# Reshaping a minibinder for a DUF1311 protein

A lone histidine, able both to stack against side chains and to form hydrogen bonds, sat among the tyrosines, leucines and charged residues of a helical surface. That surface belonged to our target, a DUF1311 domain-containing protein from Pseudomonadota. Every structure and binding outcome here came from computation, not measurement.

The target sequence: MNARDSTCRNIVVTAELVQCLNQALKASDTKLNQTYAQVKSLLSPEDRRALTHAQQLWIQYRDANCKAEYNLYGGGSGGPPTHLACLEAETRARDASLKRSFGWLQEKAGS

The starting minibinder, 75 residues long: NDEEFIKFFYKNSGSLTKTVKEDAIEELIEKDSEEDYKILEETVEELELYFKYNGKPDEKAKKILEKGKEKLKNR

Computed backbone of the complex, before any changes:
Amino acid sequence: MNARDSTCRNIVVTAELVQCLNQALKASDTKLNQTYAQVKSLLSPEDRRALTHAQQLWIQYRDANCKAEYNLYGGGSGGPPTHLACLEAETRARDASLKRSFGWLQEKAGS
Amino acid sequence: NDEEFIKFFYKNSGSLTKTVKEDAIEELIEKDSEEDYKILEETVEELELYFKYNGKPDEKAKKILEKGKEKLKNR
Repeated sequence: MNARDSTCRNIVVTAELVQCLNQALKASDTKLNQTYAQVKSLLSPEDRRALTHAQQLWIQYRDANCKAEYNLYGGGSGGPPTHLACLEAETRARDASLKRSFGWLQEKAGS
Repeated sequence: NDEEFIKFFYKNSGSLTKTVKEDAIEELIEKDSEEDYKILEETVEELELYFKYNGKPDEKAKKILEKGKEKLKNR
């Protein structure tokens, strides 16, 4: 994944691409962390354990997948931006997944 | 080279990785199964690697790591 799915997709200069992807990743990381905290706050202690376990498994998946994408570049200069783009995209997708799975808890709590 | 990738990897793993591992340690120190000890050991090691490449733990993280290590010591 060479940033095609990213808001950075049209940047051709590698240094500018890396900078853009770093900013995008920080934003996605912040958003996912907020969603995780919000869902966690609405759960019983027992159910929080299940959420934390799911998040650990997701981190292992993200790390393995993005390392696999990185390795396709064989140490070339395309590796770092590809890895960052993968982390950013996976983080955005996980945020959507948590909202899909647990978003109804916020509606319940609001009533 | 493996060391360069590990450094690059952990520097970009994000603050969520830290948060989730801290939460996991706090929950696992209340458990006593062989599988829970294995997961705790792995999680403590991974959080230490995170800080190796992302700067010192704050006071909360230091206490969490200490509790995890003490639990493992008394296994």

The binder's first helix lay against that histidine, H83, and the target's nearby Y70. Its second helix ran from target D29 past Y36 toward R49.

## S13L+L16S

Let's begin where those binder helices met. S13, in the connecting loop, made a backbone hydrogen bond to target R62. L16, early in helix 2, made one to target D29 and rested against L32, N33, Y36 and W58.

With S13L+L16S, the design was a far better predicted binder and became the working design. L13 only grazed R62. S16 gave up Y36 and W58 but added another hydrogen bond to D29, while binder S15 traded a bond to D29 for one to target N33, which binder T19 also engaged. This polar network may have helped, although neither substitution was tested alone.

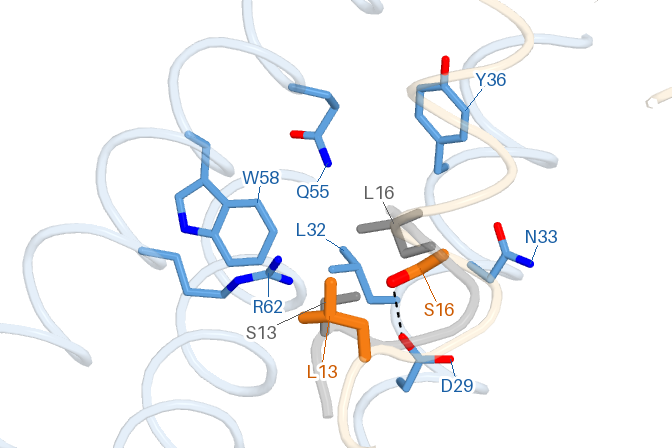
S13L+L16S near target D29, N33, Y36 and R62, with old side chains gray, new ones orange and target residues blue. The close-ups each come from a single predicted structure, whose polar contacts are dashed; the text goes by what most predictions agree on, which may be fewer bonds.

## F8M

In helix 1, binder F8 leaned on target P80 and H83. Changing it to methionine gave a better predicted binder, and the substitution was carried forward.

M8 kept both partners and also reached target Y70. Binder N12 gained a hydrogen bond to H83 and contact with target L87, though binder F5 slipped off H83. A flexible chain probably fitted this uneven patch more easily than a rigid ring.

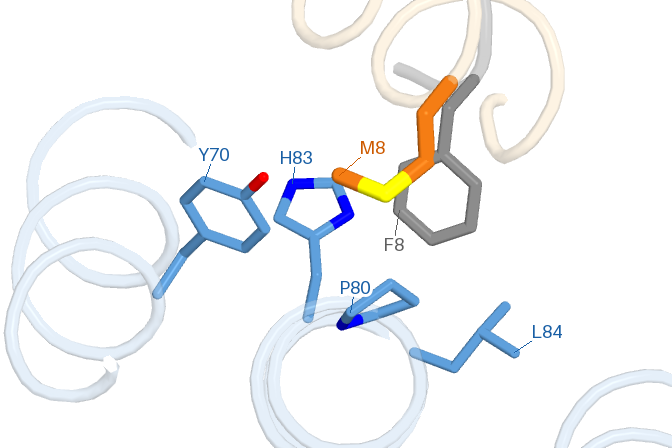
F8M beside target Y70, P80, H83 and L84.

## F9S

Next door, binder F9 lay against target D63 and H83. A serine here made the design a better predicted binder, so F9S joined the working design.

S9 scarcely reached H83, but binder F5 regained its contact there. Perhaps the large ring had crowded its neighbours, or had shielded the acidic D63 from water without offering it a partner.

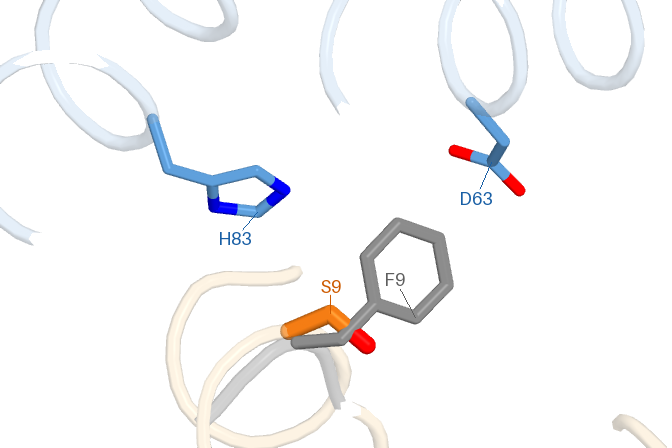
F9S with target D63 and H83.

## F5W+V20W

This design placed tryptophan in both helices. Binder F5 had touched target K67, Y70 and H83, and binder V20 had nestled among target Y36, Q55, Q56 and I59.

The result was a far poorer predicted binder, and it was dropped. The complex could not be modelled with confidence, leaving no new contacts to interpret. Excess bulk was a plausible cause, at either position or both.

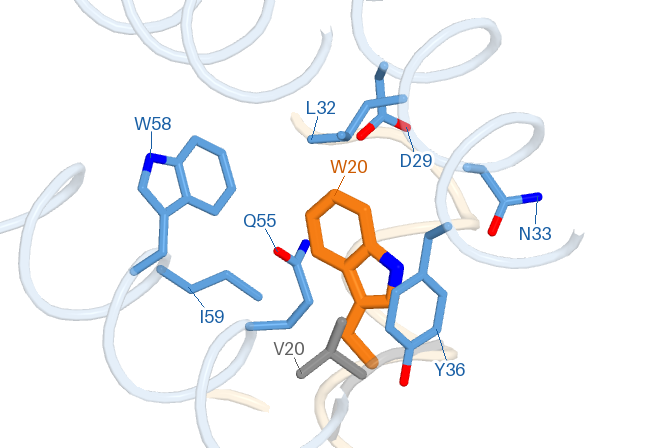
V20W with target residues including Y36, Q55, W58 and I59.

## E27M

Farther along helix 2, binder E27 touched target R49 and hydrogen-bonded to T52. Methionine left predicted binding about the same and was not adopted.

M27 still lay against both residues, without the hydrogen bond. Apparently that bond and the negative charge added little, or nonpolar contact made up for them.

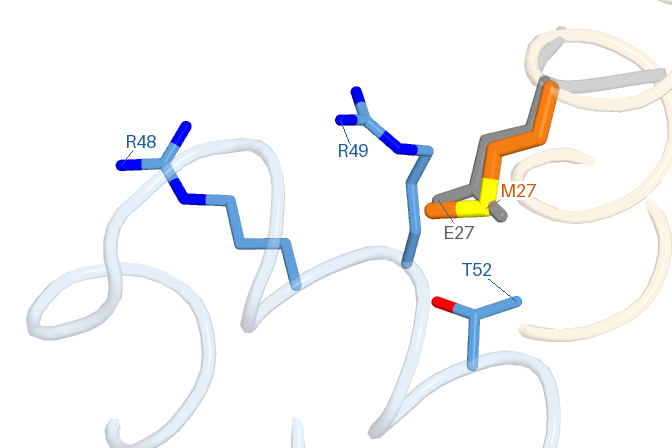
E27M near target R48, R49 and T52.

## T19A

Binder T19, in helix 2, hydrogen-bonded to target N33 and sat against Y36. The alanine design was neither a better nor a poorer predicted binder, so threonine stayed.

A19 hardly reached either partner. A surface hydrogen bond competes with water, which may be why losing this one cost so little.

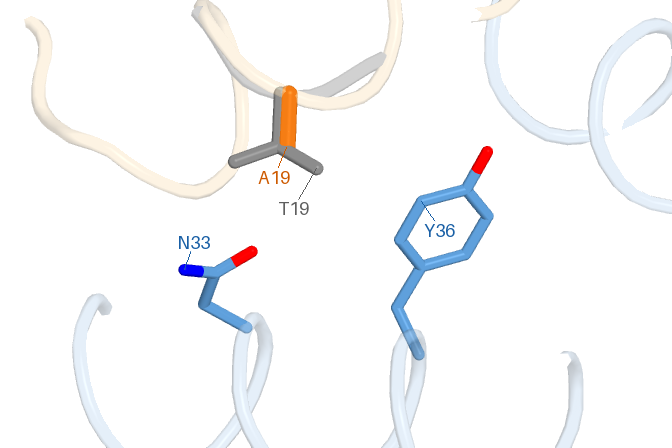
T19A beside target N33 and Y36.

## E27A

Back at binder E27, alanine cut away most of the side chain that had met target R49 and T52. Predicted binding held level, and the working design kept its glutamate.

A27 touched only R49. Since a methyl group served about as well as glutamate or methionine, the T52 contact looked dispensable.

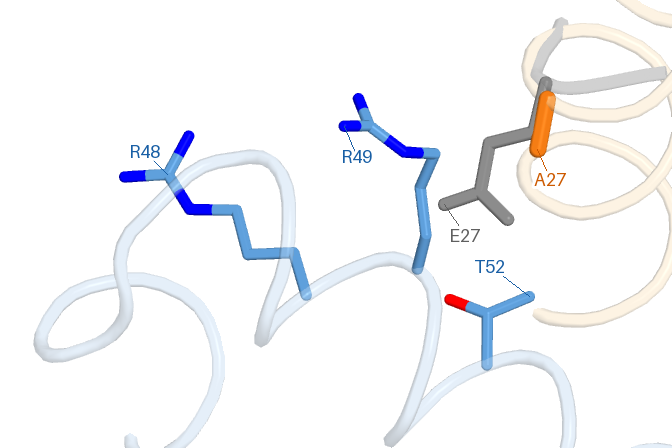
E27A with target R48, R49 and T52.

## G14D

Binder G14, in the loop before helix 2, only brushed target D29. Aspartate there produced a far poorer predicted binder and was discarded.

D14 pressed against D29, putting negative charges side by side, and binder S16 lost contact with target L32. Binder S15 gained hydrogen bonds to target D29 and N33, evidently too little to compensate. Repulsion was the likeliest explanation, though the loop may also have needed glycine's flexibility.

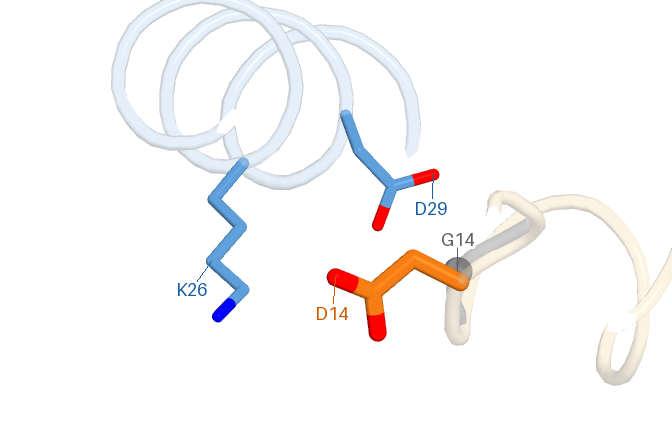
G14D near target K26 and D29.

## T19Q

Here a longer polar residue replaced binder T19, the partner of target N33 and Y36. The design came out as a comparable predicted binder and was not taken forward.

Q19 stayed against Y36 but made no hydrogen bond to N33. Together with alanine, it suggested a position tolerant of both shorter and longer side chains.

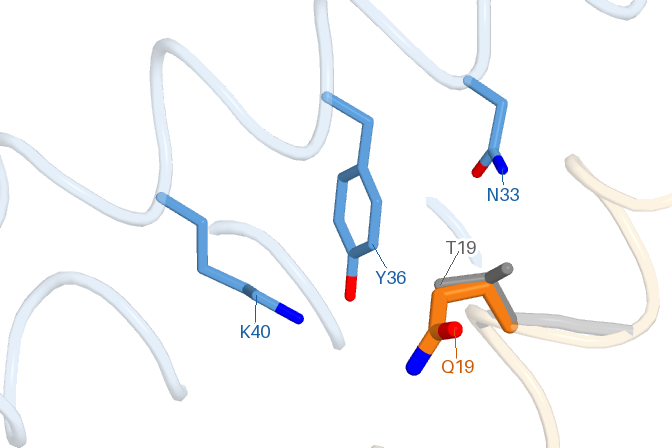
T19Q with target N33, Y36 and K40.

## S9Y+N12V

Both of these substitutions fell in helix 1. Binder S9 had skimmed target H83, while binder N12 had hydrogen-bonded to it and touched target L84 and L87.

Together they made a far poorer predicted binder, and neither was kept. Y9 hydrogen-bonded to target D63, and V12 met a different patch, target N22, L25 and K26. Binder F5 and M8 both left target Y70, and F5 also left K67. The helix seemed to have been displaced, though either substitution could have caused that.

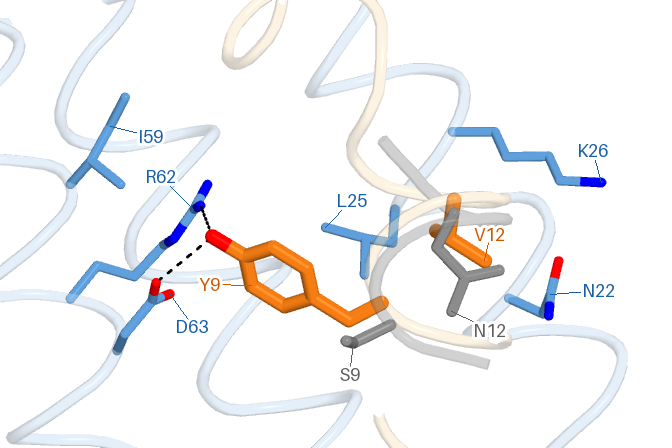
S9Y+N12V near target N22, L25, K26 and D63, with the old binder laid onto the new pose.

## M8A+N12M

This pair shortened binder M8, which had spanned target Y70, P80 and H83, and removed the amide of binder N12, which had met target H83, L84 and L87. The design was a poorer predicted binder and was set aside.

A8 had no consistent partner. M12 kept the leucines but lost the hydrogen bond to H83. Each substitution removed an interaction with the histidine, so both were plausible contributors.

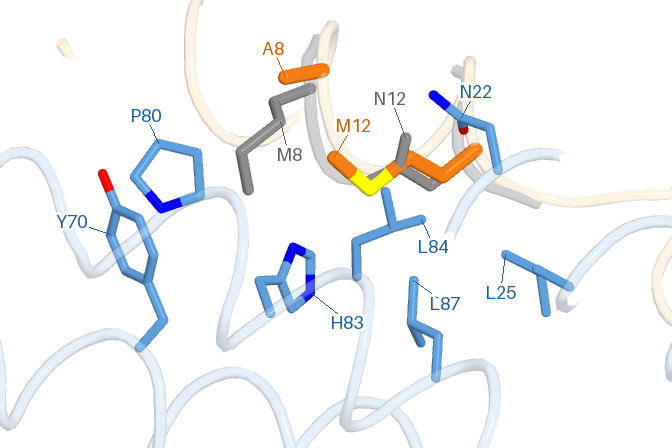
M8A+N12M among target Y70, P80, H83, L84 and L87.

## F5L+D23I

Leucine replaced binder F5, the ring against target K67, Y70 and H83. In helix 2, isoleucine replaced binder D23, which had a hydrogen bond to target Y36 and a salt bridge to K40.

A far poorer predicted binder resulted, and the working design stood. L5 lost K67, and I23 merely rested against K40. Binder M8 shifted from Y70 and H83 to target L84, and binder N12 lost its bond to H83. The disturbed first helix may have mattered, but its effect could not be separated from the loss of D23.

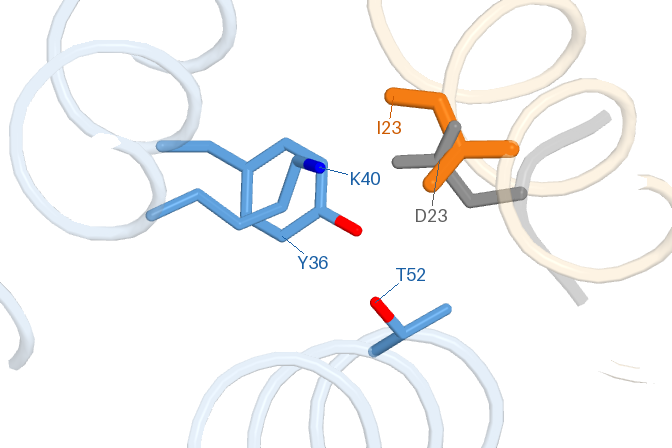
D23I beside target Y36, K40 and T52.

## S16F

Now consider binder S16, hydrogen-bonded to target D29 and in contact with L32 and N33. With phenylalanine, predicted binding was essentially unchanged, and serine remained.

F16 kept the backbone bond, lost the side-chain bond and extended to target Y36, Q55 and W58, while binder S15 gained bonds to D29 and N33. These gains may have balanced the loss. Since a large ring fitted here, simply shrinking L16 seemed an unlikely explanation for the earlier improvement.

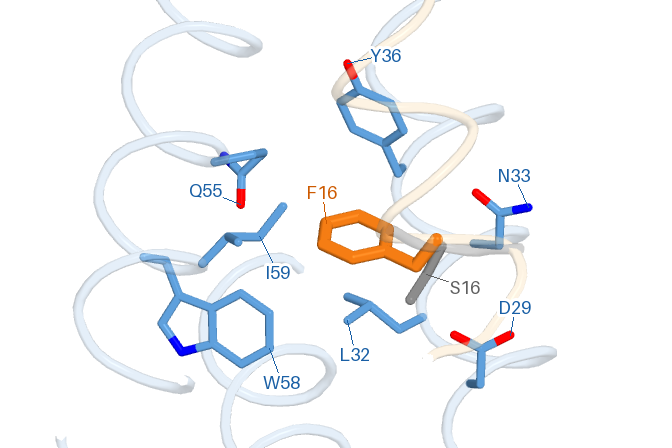
S16F among target D29, L32, N33, Y36, Q55 and W58.

## N12W+T43H

This design put rings in place of binder N12, which had bonded to target H83 beside L84 and L87, and binder T43, in helix 3, which had hydrogen-bonded to target Q56. It was a far poorer predicted binder and went no further.

W12 touched target P80, H83, L84 and L87, while H43 kept the Q56 bond and added close contact. The lost hydrogen bond to H83 was one suspect, but the contacts alone did not explain so large a drop.

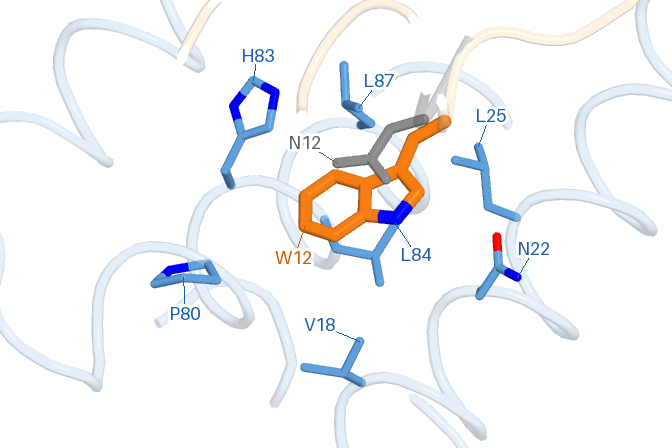
N12W with target residues including P80, H83, L84 and L87.

## F5Q

Here binder F5 changed alone, with a polar amide replacing the ring that had lain across target K67, Y70 and H83. Glutamine made for a far poorer predicted binder, so phenylalanine was retained.

Q5 found no stable contact. Binder M8 and N12 both lost their interactions with H83, and N12 also left target L87. The ring probably did more than cover its own patch, seating the helix so that its neighbours could engage.

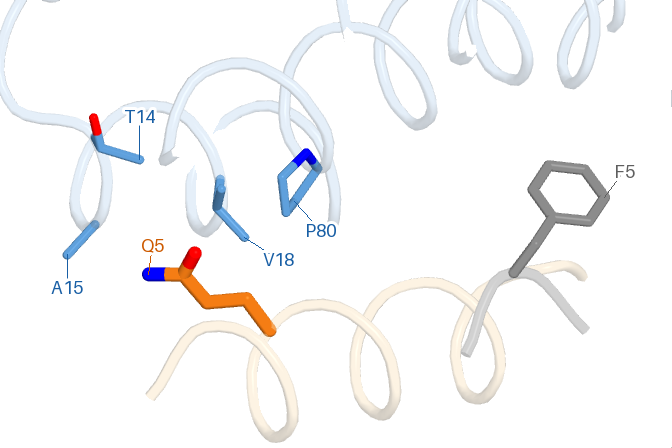
F5Q with target T14, A15, V18 and P80, the old binder overlaid on the new pose.

## D23S+E27S

Serines replaced two acids in helix 2: binder D23, paired with target Y36 and K40, and binder E27, against target R49 and T52. The design was about as good a predicted binder as the working design, which stayed in place.

S23 hydrogen-bonded to K40, and S27 touched R49. The salt bridge therefore appeared unnecessary, at least while a polar contact remained.

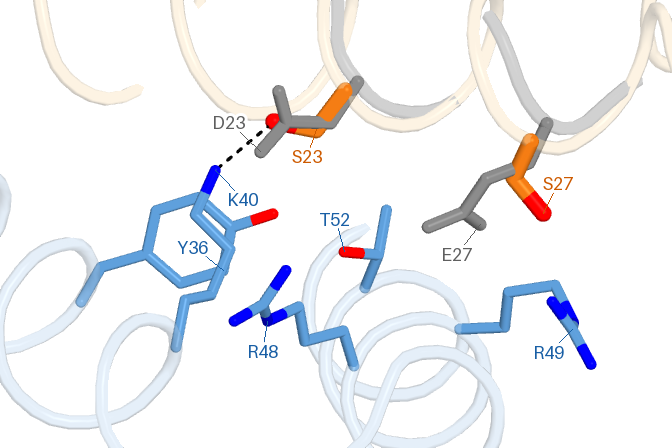
D23S+E27S near target Y36, K40, R49 and T52.

## The overall best design

The best design carried S13L+L16S+F8M+F9S. It was a far better predicted binder than the start, with a confidently modelled interface.

Its sequence: NDEEFIKMSYKNLGSSTKTVKEDAIEELIEKDSEEDYKILEETVEELELYFKYNGKPDEKAKKILEKGKEKLKNR

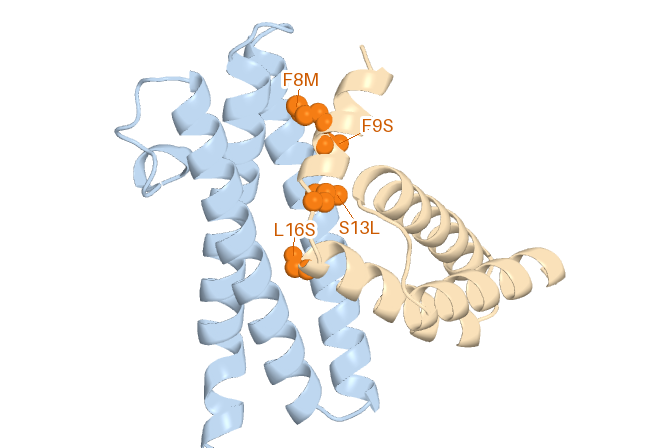
The whole final complex, with the target pale blue, the binder pale orange and side chains that differ from the start as orange spheres.

So what did this target want? The predictions favored a first helix well seated on target Y70 and H83. On the binder, that meant phenylalanine at 5, flexible methionine at 8, a small residue at 9 and asparagine at 12 to hydrogen-bond with the histidine. Single substitutions supported the first three choices. Every design that replaced N12 fared worse, but each carried another change.

Along the binder's second helix, the favored model had backbone bonds from positions 15 and 16 to target D29, T17 bonded to target R62, and a compact V20 among target Y36, Q55, Q56 and I59, although their separate contributions were not established. Binder position 16 accepted serine or phenylalanine, 19 and 27 tolerated varied side chains, and 23 accepted serine alongside E27S.

The predictions argued against an acid at binder position 14 beside target D29, against polar glutamine at binder position 5 and, less certainly, against bulkier rings at 5, 9, 12 or 20. Above all, they favored keeping the binder's first helix in place over adding contacts for their own sake.